Designing a nanobody against a Nostoc Calx-beta domain protein

The target is a Calx-beta domain-containing protein from Nostoc sp. 'Peltigera malacea cyanobiont' DB3992.

Target sequence: MTDSLGVATITNDDAPPTISIADVLVKEGTTGMTTNANFVVTLSNEFYQRVIVNYSTSDGTAKESDSDYNFGLGTIIFDYGETSKVISIGVRGDNKVEPNETFFVNIYGAANATFNNNQGVGTIKNDD

Starting nanobody, numbered sequentially: EVQLVESGGGLVQAGGSLRLSCVASGITDSRYLIAWYRQPPGNERDWVATIARDRTLYADSVKGRFTVSRDNAKNTLYLQMNSLEPEDTATYYCWDISNHIWGQGTLVTVSS

Folding the sequences together gives this model.
């Protein structure tokens, strides 16, 4: 039980962690203003090797071409001891009253981890 | 309907080069998000590279040796593979991130 307590290297956990991404609900900001949709990405456990995962946004009913949200593409790196990171996607307000819309953040291409889920849903609430 | 067809695989000697193509048909948006993956014999599919808009990402194992590019007029993505090693032997797939669509793959064998 306590065999790895206080040791900087954790040698008793050879299985890679799993990665999860949470859904986000964000209010549309004032027309012309950007509000952040903050997607939390978590590991099931810390790992002594660096965990690396890519992300990209994609359209749902919200469209990048309509400027409903900003295109996102990048890589998240979890160093030793880190289990939580945030992907921030800008969401733009407009002057229209529209139904709630969705877009996605896809996570893929993981190193040293497997996926619990691979898509976070961003819901944009139509507020003034 | 979106379909992805890979081509250009074959047998090549270590140190050699090969260029793969991924033709996307049925496209209505020229800004496809495409990743290249590879599946070595007896292993899982591993991410290789991503091209999206004007940005590219590469797995560490291929950086400096592989280059992705896109010809929007032909709806074709390319994977230029240089300085090939036997460990690069795999079936190579392109994957449409947005639509979750895989191609059927093209086999690359790198002989020592």
């Amino acid at each position: 039980m306590t065999d790895s307590l206080g040791v900087a290297t954790i040698t008793n956990d050879d299985a890679p962690p799993t990665i999860s991404i949470a859904d986000v609900l964000v209010k549309e900001g004032t027309t012309g203003m950007t509000t952040n949709a903050n997607f939390v990405v978590t590991l099931s456990n810390e790992f002594y090797q660096r965990v690396i995962v890519n992300y990209s946004t994609s359209d749902g009913t919200a469209k990048e071409s309509d400027s409903d949200y900003n295109f996102g593409l990048g890589t998240i790196i979890f160093d030793y001891g880190e289990t939580s990171k945030v992907i921030s996607i800008g969401v733009r307000g407009d002057n229209k009253v529209e139904p709630n819309e969705t877009f996605f953040v896809n996570i893929y291409g993981a190193a040293n981890a497997t996926f619990n889920n691979n898509q976070g849903v961003g819901t944009i609430k139509n507020d003034d | 309907e979106v379909q992805l067809v890979e081509s250009g695989g074959g047998l090549v000697q270590a140190g050699g080069s090969l260029r793969l193509s991924c033709v996307a048909s049925g496209i209505t948006d020229s800004r496809y998000l495409i990743a290249w993956y590879r599946q070595p014999p007896g292993n899982e599919r591993d991410w290789v590279a991503t091209i999206a808009r004007d940005r590219t990402l590469y797995a560490d194992s291929v950086k400096g040796r592989f280059t992705v590019s896109r010809d929007n007029a032909k709806n074709t993505l390319y994977l230029q593979m240089n300085s090939l090693e036997p460990e690069d032997t795999a079936t190579y797939y392109c994957w449409d991130i947005s639509n979750h669509i895989w191609g059927q793959g093209t086999l690359v064998t790198v002989s020592s």

All structures and binding outcomes here are computed predictions, and none has been measured experimentally.

Design 1. The CDR1 substitution R31H is predicted to be neutral. R31 forms a salt bridge with target E64, whereas H31 makes no lasting contact, so this charge pair appears dispensable. The starting sequence remains the template, the best design so far and the basis for the next.

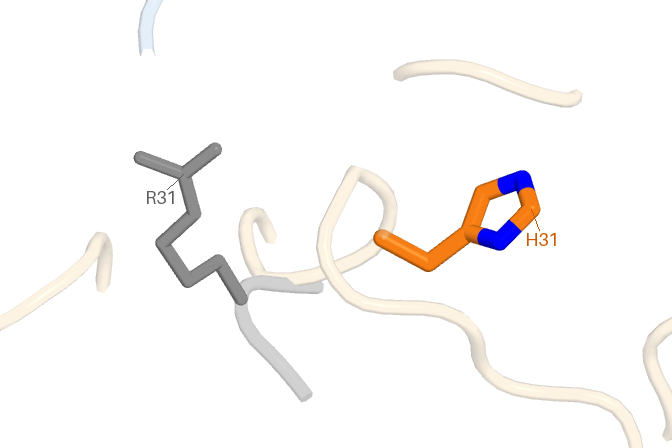
R31H, with the old binder laid onto the new pose and no target residue near enough to draw; close-ups show old side chains in gray, new ones in orange and target residues in blue. Each close-up shows one of several predicted models, with close polar atoms joined by dashes; some don't hold up in repeat predictions, and the text doesn't count them.

Design 2. With L33P in CDR1 and S98K in CDR3, computed binding goes up. L33 lies against target F71, while P33 rests on target S58. S98 only grazes S58, but the longer K98 packs against S58 and F104 and hydrogen-bonds to the D59 backbone. Binder A52 and R55 now meet F71, and binder H100 hydrogen-bonds to N118. Either substitution could be responsible, and both enter the template.

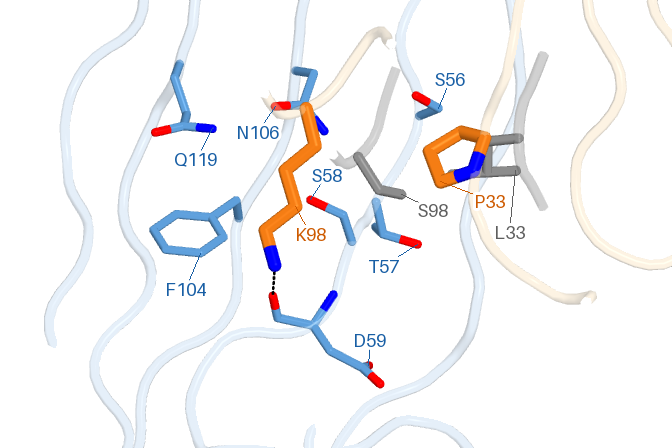
L33P and S98K, with target residues including S58, D59 and F104.

Design 3. Combining D29P in CDR1 with K98Y gives a strongly negative predicted effect. P29 removes a negative charge near target D59 but makes no steady contact. Y98 keeps S58 while losing F104 and the D59 backbone bond. Binder R31 also loses E64 and S65, and P33 leaves S58. These losses probably outweigh any relief of repulsion, and the template stays.

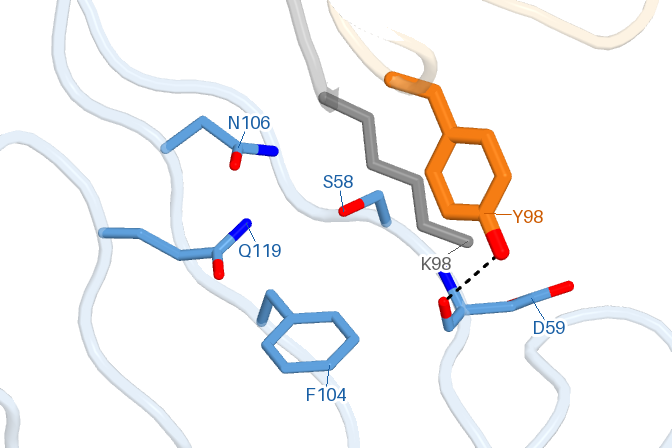
K98Y beside target S58, D59 and F104.

Design 4. P33L with T50M in CDR2 is expected to give a much weaker binder. Leucine, like proline, touches target S58. M50 packs against target L73 and Y108 but lacks the hydroxyl with which T50 hydrogen-bonds to Y108. Binder R55, L57 and H100 lose packing too. The missing bond is a plausible cause, though the leucine may share the blame. Neither substitution is kept.

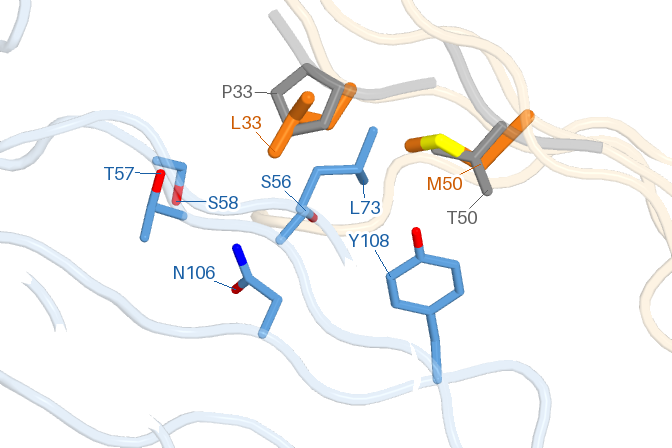
P33L and T50M, with target residues including S58, L73 and Y108.

Design 5. A52K, in CDR2, is predicted to be beneficial. Lysine preserves alanine's contact with target F71 and adds a salt bridge to E64, on a target helix. Its hydrocarbon stem and charged tip seem well suited to an aromatic ring beside an acid. Binder P33 also gains S56, and binder D29 no longer sits close to D59. K52 joins the template.

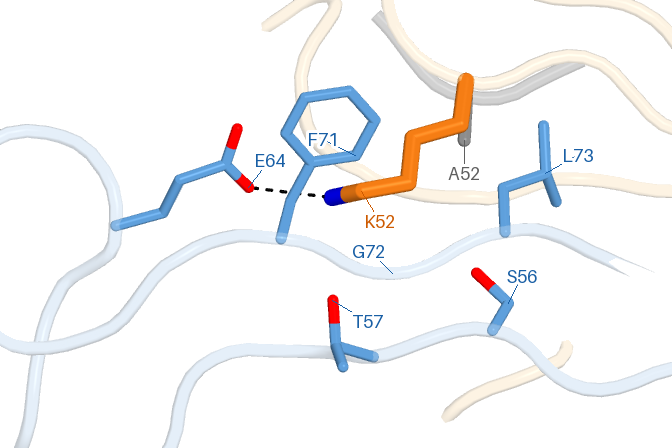
A52K, with target residues including E64 and F71.

Design 6. On reverting K98S, computed binding goes down. In this template, K98 packs on target S58 and F104, bonds to the D59 backbone, and uses its own backbone to bond to Q119. Serine merely brushes S58 and N106, and binder P33 and H100 lose packing. It seems too small to hold this strand surface, so K98 stays.

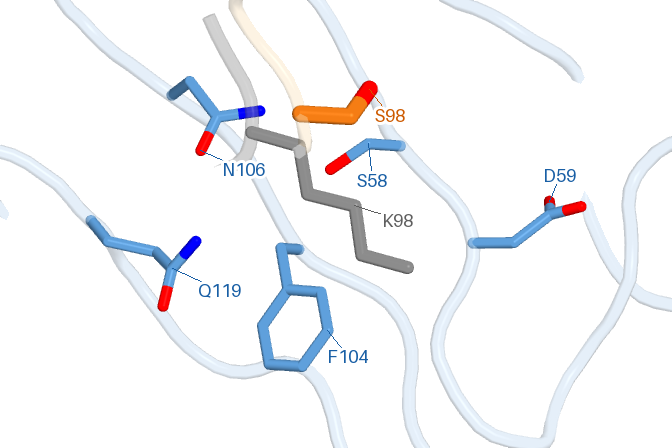
K98S near target S58, D59, F104 and Q119.

Design 7. The CDR2 pair T50R and R55K is predicted to be severely deleterious. In the template, T50 bonds to target Y108, while R55 lies against F71 and bonds to the L73 backbone. The variant cannot be placed reliably, so its contacts are unknown. Arginine may be too bulky for threonine's site. The pair is discarded.

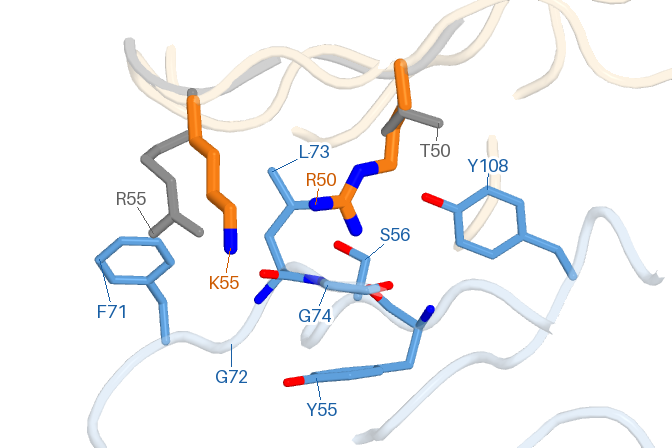
T50R and R55K laid onto the earlier pose, near target F71, L73 and Y108.

Design 8. Pairing R31H with R53G in CDR2 is expected to make a stronger binder. R31 packs against target E64 and S65, whereas H31 hydrogen-bonds to E64 and packs against it and F71. Glycine gives up R53's salt bridge to E64 and its F71 contact. Binder K52 gains L73 and a bond to the T57 backbone, although D29 again approaches D59. R31H alone was neutral on an earlier template, so removing R53 may make room for H31 and K52. Both substitutions are carried forward.

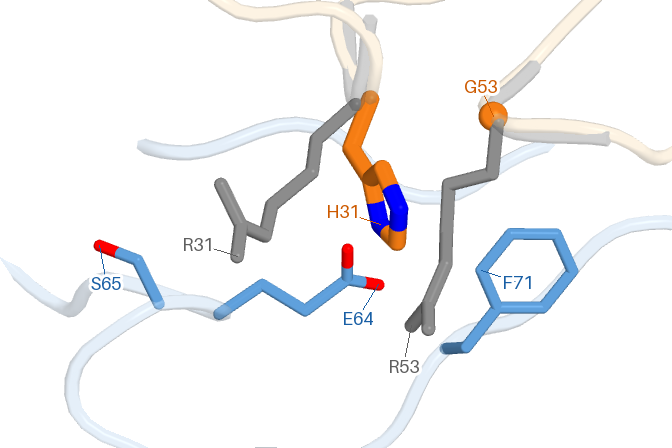
R31H and R53G with target E64, S65 and F71.

Design 9. Computed binding falls sharply with K52R and L57A, both in CDR2. No trustworthy pose emerges. Arginine retains the charge, but its broad tip may not fit where K52 meets target T57, E64, F71 and L73. Alanine also removes most of the side chain that covers target L73 and G74. Either could be costly, and the template is unchanged.

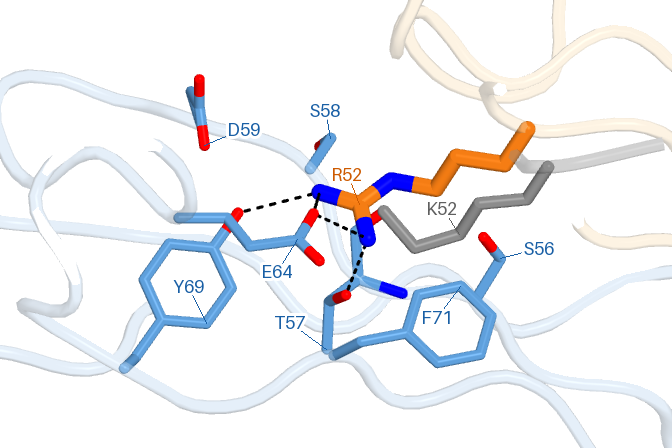
K52R among target residues including T57, E64 and F71.

Design 10. For T56N in CDR2 with I97A in CDR3, the predicted effect is strongly negative. T56 scarcely reaches target L73, whereas I97 packs against N106 and Y108. Lost isoleucine packing is the likelier cause, but the variant's placement is too uncertain to confirm this. Neither is adopted.

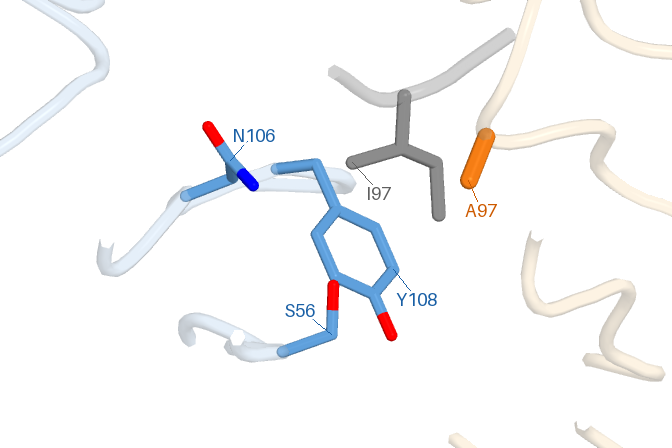
I97A with target S56, N106 and Y108.

Design 11. R55A with H100Q in CDR3 leaves computed binding about level. Alanine still touches target F71, suggesting that arginine's length and charge are unnecessary here. Q100 replaces histidine's packing on target N118 with a hydrogen bond, and the binder's I97 backbone gains a bond to N106. The template is retained.

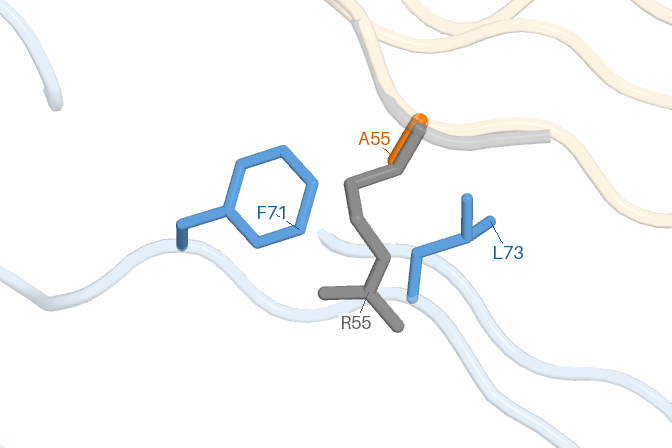
R55A beside target F71 and L73.

Design 12. T50R and K52R together are expected to give a far weaker binder. No dependable pose is found to show what becomes of T50's bond to target Y108 or K52's salt bridge to E64. Each arginine has appeared in another unfavorable pair, which suggests crowding, but neither has been tested alone. Both are dropped.

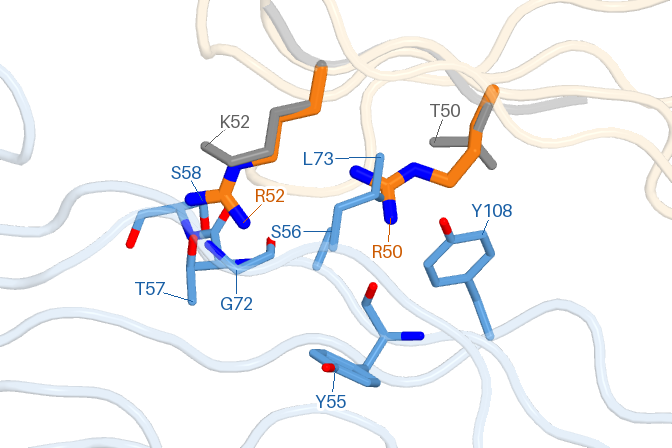
T50R and K52R laid onto the earlier pose, near target T57, L73 and Y108.

Design 13. The predicted effect of K98H is neutral. Histidine keeps the packing on target S58 and F104 and the backbone bond to Q119, while trading the D59 bond for one to S58. A full positive charge therefore seems optional. The template keeps K98.

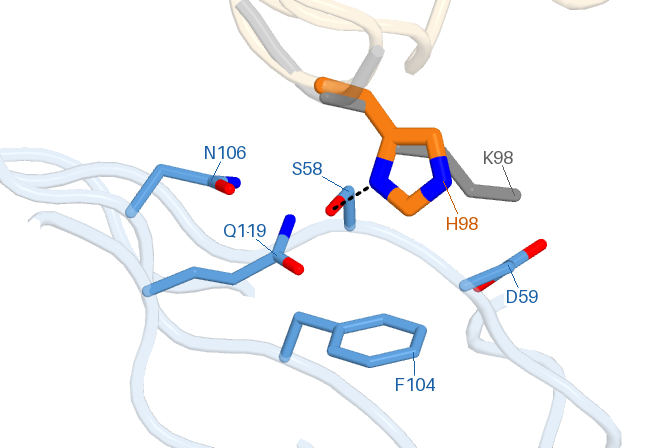
K98H with target residues including S58, F104 and Q119.

Design 14. After W95I in CDR3, computed binding is essentially unchanged. Tryptophan lies against target Y108, and isoleucine makes no persistent contact. This aromatic contact apparently adds little, perhaps because binder W47, T50 and I97 also cover Y108. W95 remains in the template.

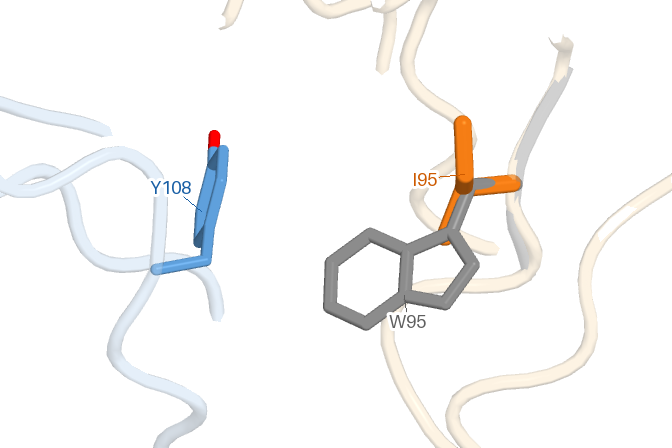
W95I beside target Y108.

Design 15. K98T is predicted to be neutral. Threonine loses target F104 and D59 but packs against S58, hydrogen-bonds to it and retains the backbone bond to Q119. Its extra methyl group may provide the seating that serine lacks. The template does not change.

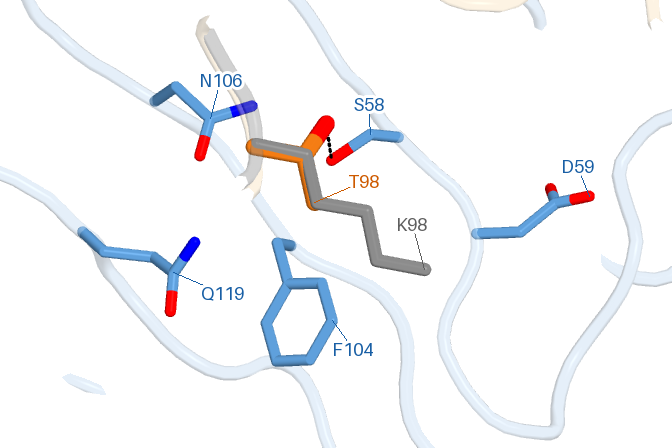
K98T with target residues including S58, F104 and Q119.

Design 16. The predicted effect of L57F with I97F is heavily negative. In the template, L57 covers target L73 and G74, and I97 covers N106 and Y108. Rigid rings may fit these strand surfaces poorly, but without a credible pose the contacts cannot tell us. Neither is kept.

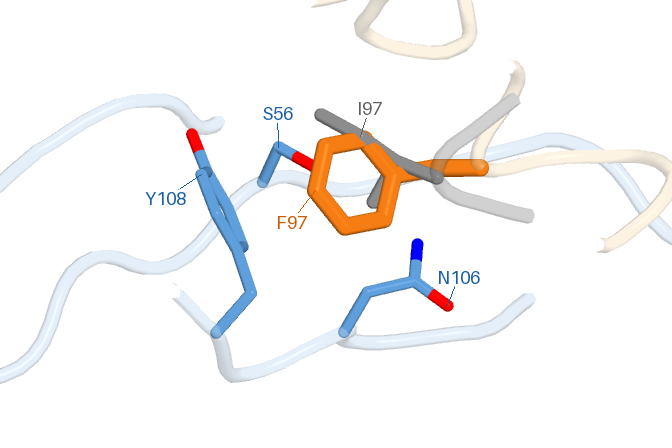
I97F laid onto the earlier pose, with target S56, N106 and Y108.

The best design overall is design 8, carrying R31H, L33P, A52K, R53G and S98K. Its interface is confidently modelled, and it is expected to be a much stronger binder than the start.

Final sequence: EVQLVESGGGLVQAGGSLRLSCVASGITDSHYPIAWYRQPPGNERDWVATIKGDRTLYADSVKGRFTVSRDNAKNTLYLQMNSLEPEDTATYYCWDIKNHIWGQGTLVTVSS

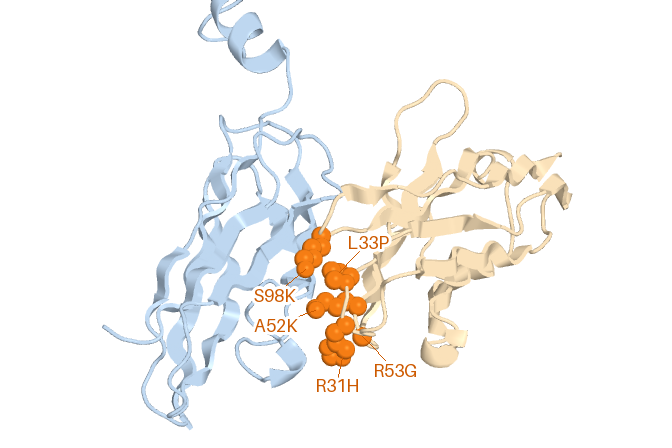
The final complex, with the target pale blue, the binder pale orange and side chains that differ from the start as orange spheres.

What does this target want? Around target E64 and F71, the predictions favor lysine at binder position 52, combining packing with a salt bridge, alongside H31 and a small residue at 53. Along the strand bearing target S56 and S58, they favor P33 and a residue at 98 that packs on S58 while its backbone bonds to Q119. Lysine, histidine and threonine all serve there.

Around target Y108 and L73, the favored designs retain the small hydrogen-bonding T50 and the branched hydrophobic L57 and I97. Framework W47 packs against target N54, Y108 and G109, and framework Y37 bonds to the G109 backbone, though neither was varied. Binder positions 55, 95 and 100 appear more tolerant.

The predictions disfavor serine at 98. They also caution against tyrosine there, methionine or arginine at 50, arginine at 52, and alanine or phenylalanine at 57 or 97, although these warnings all rest on paired substitutions.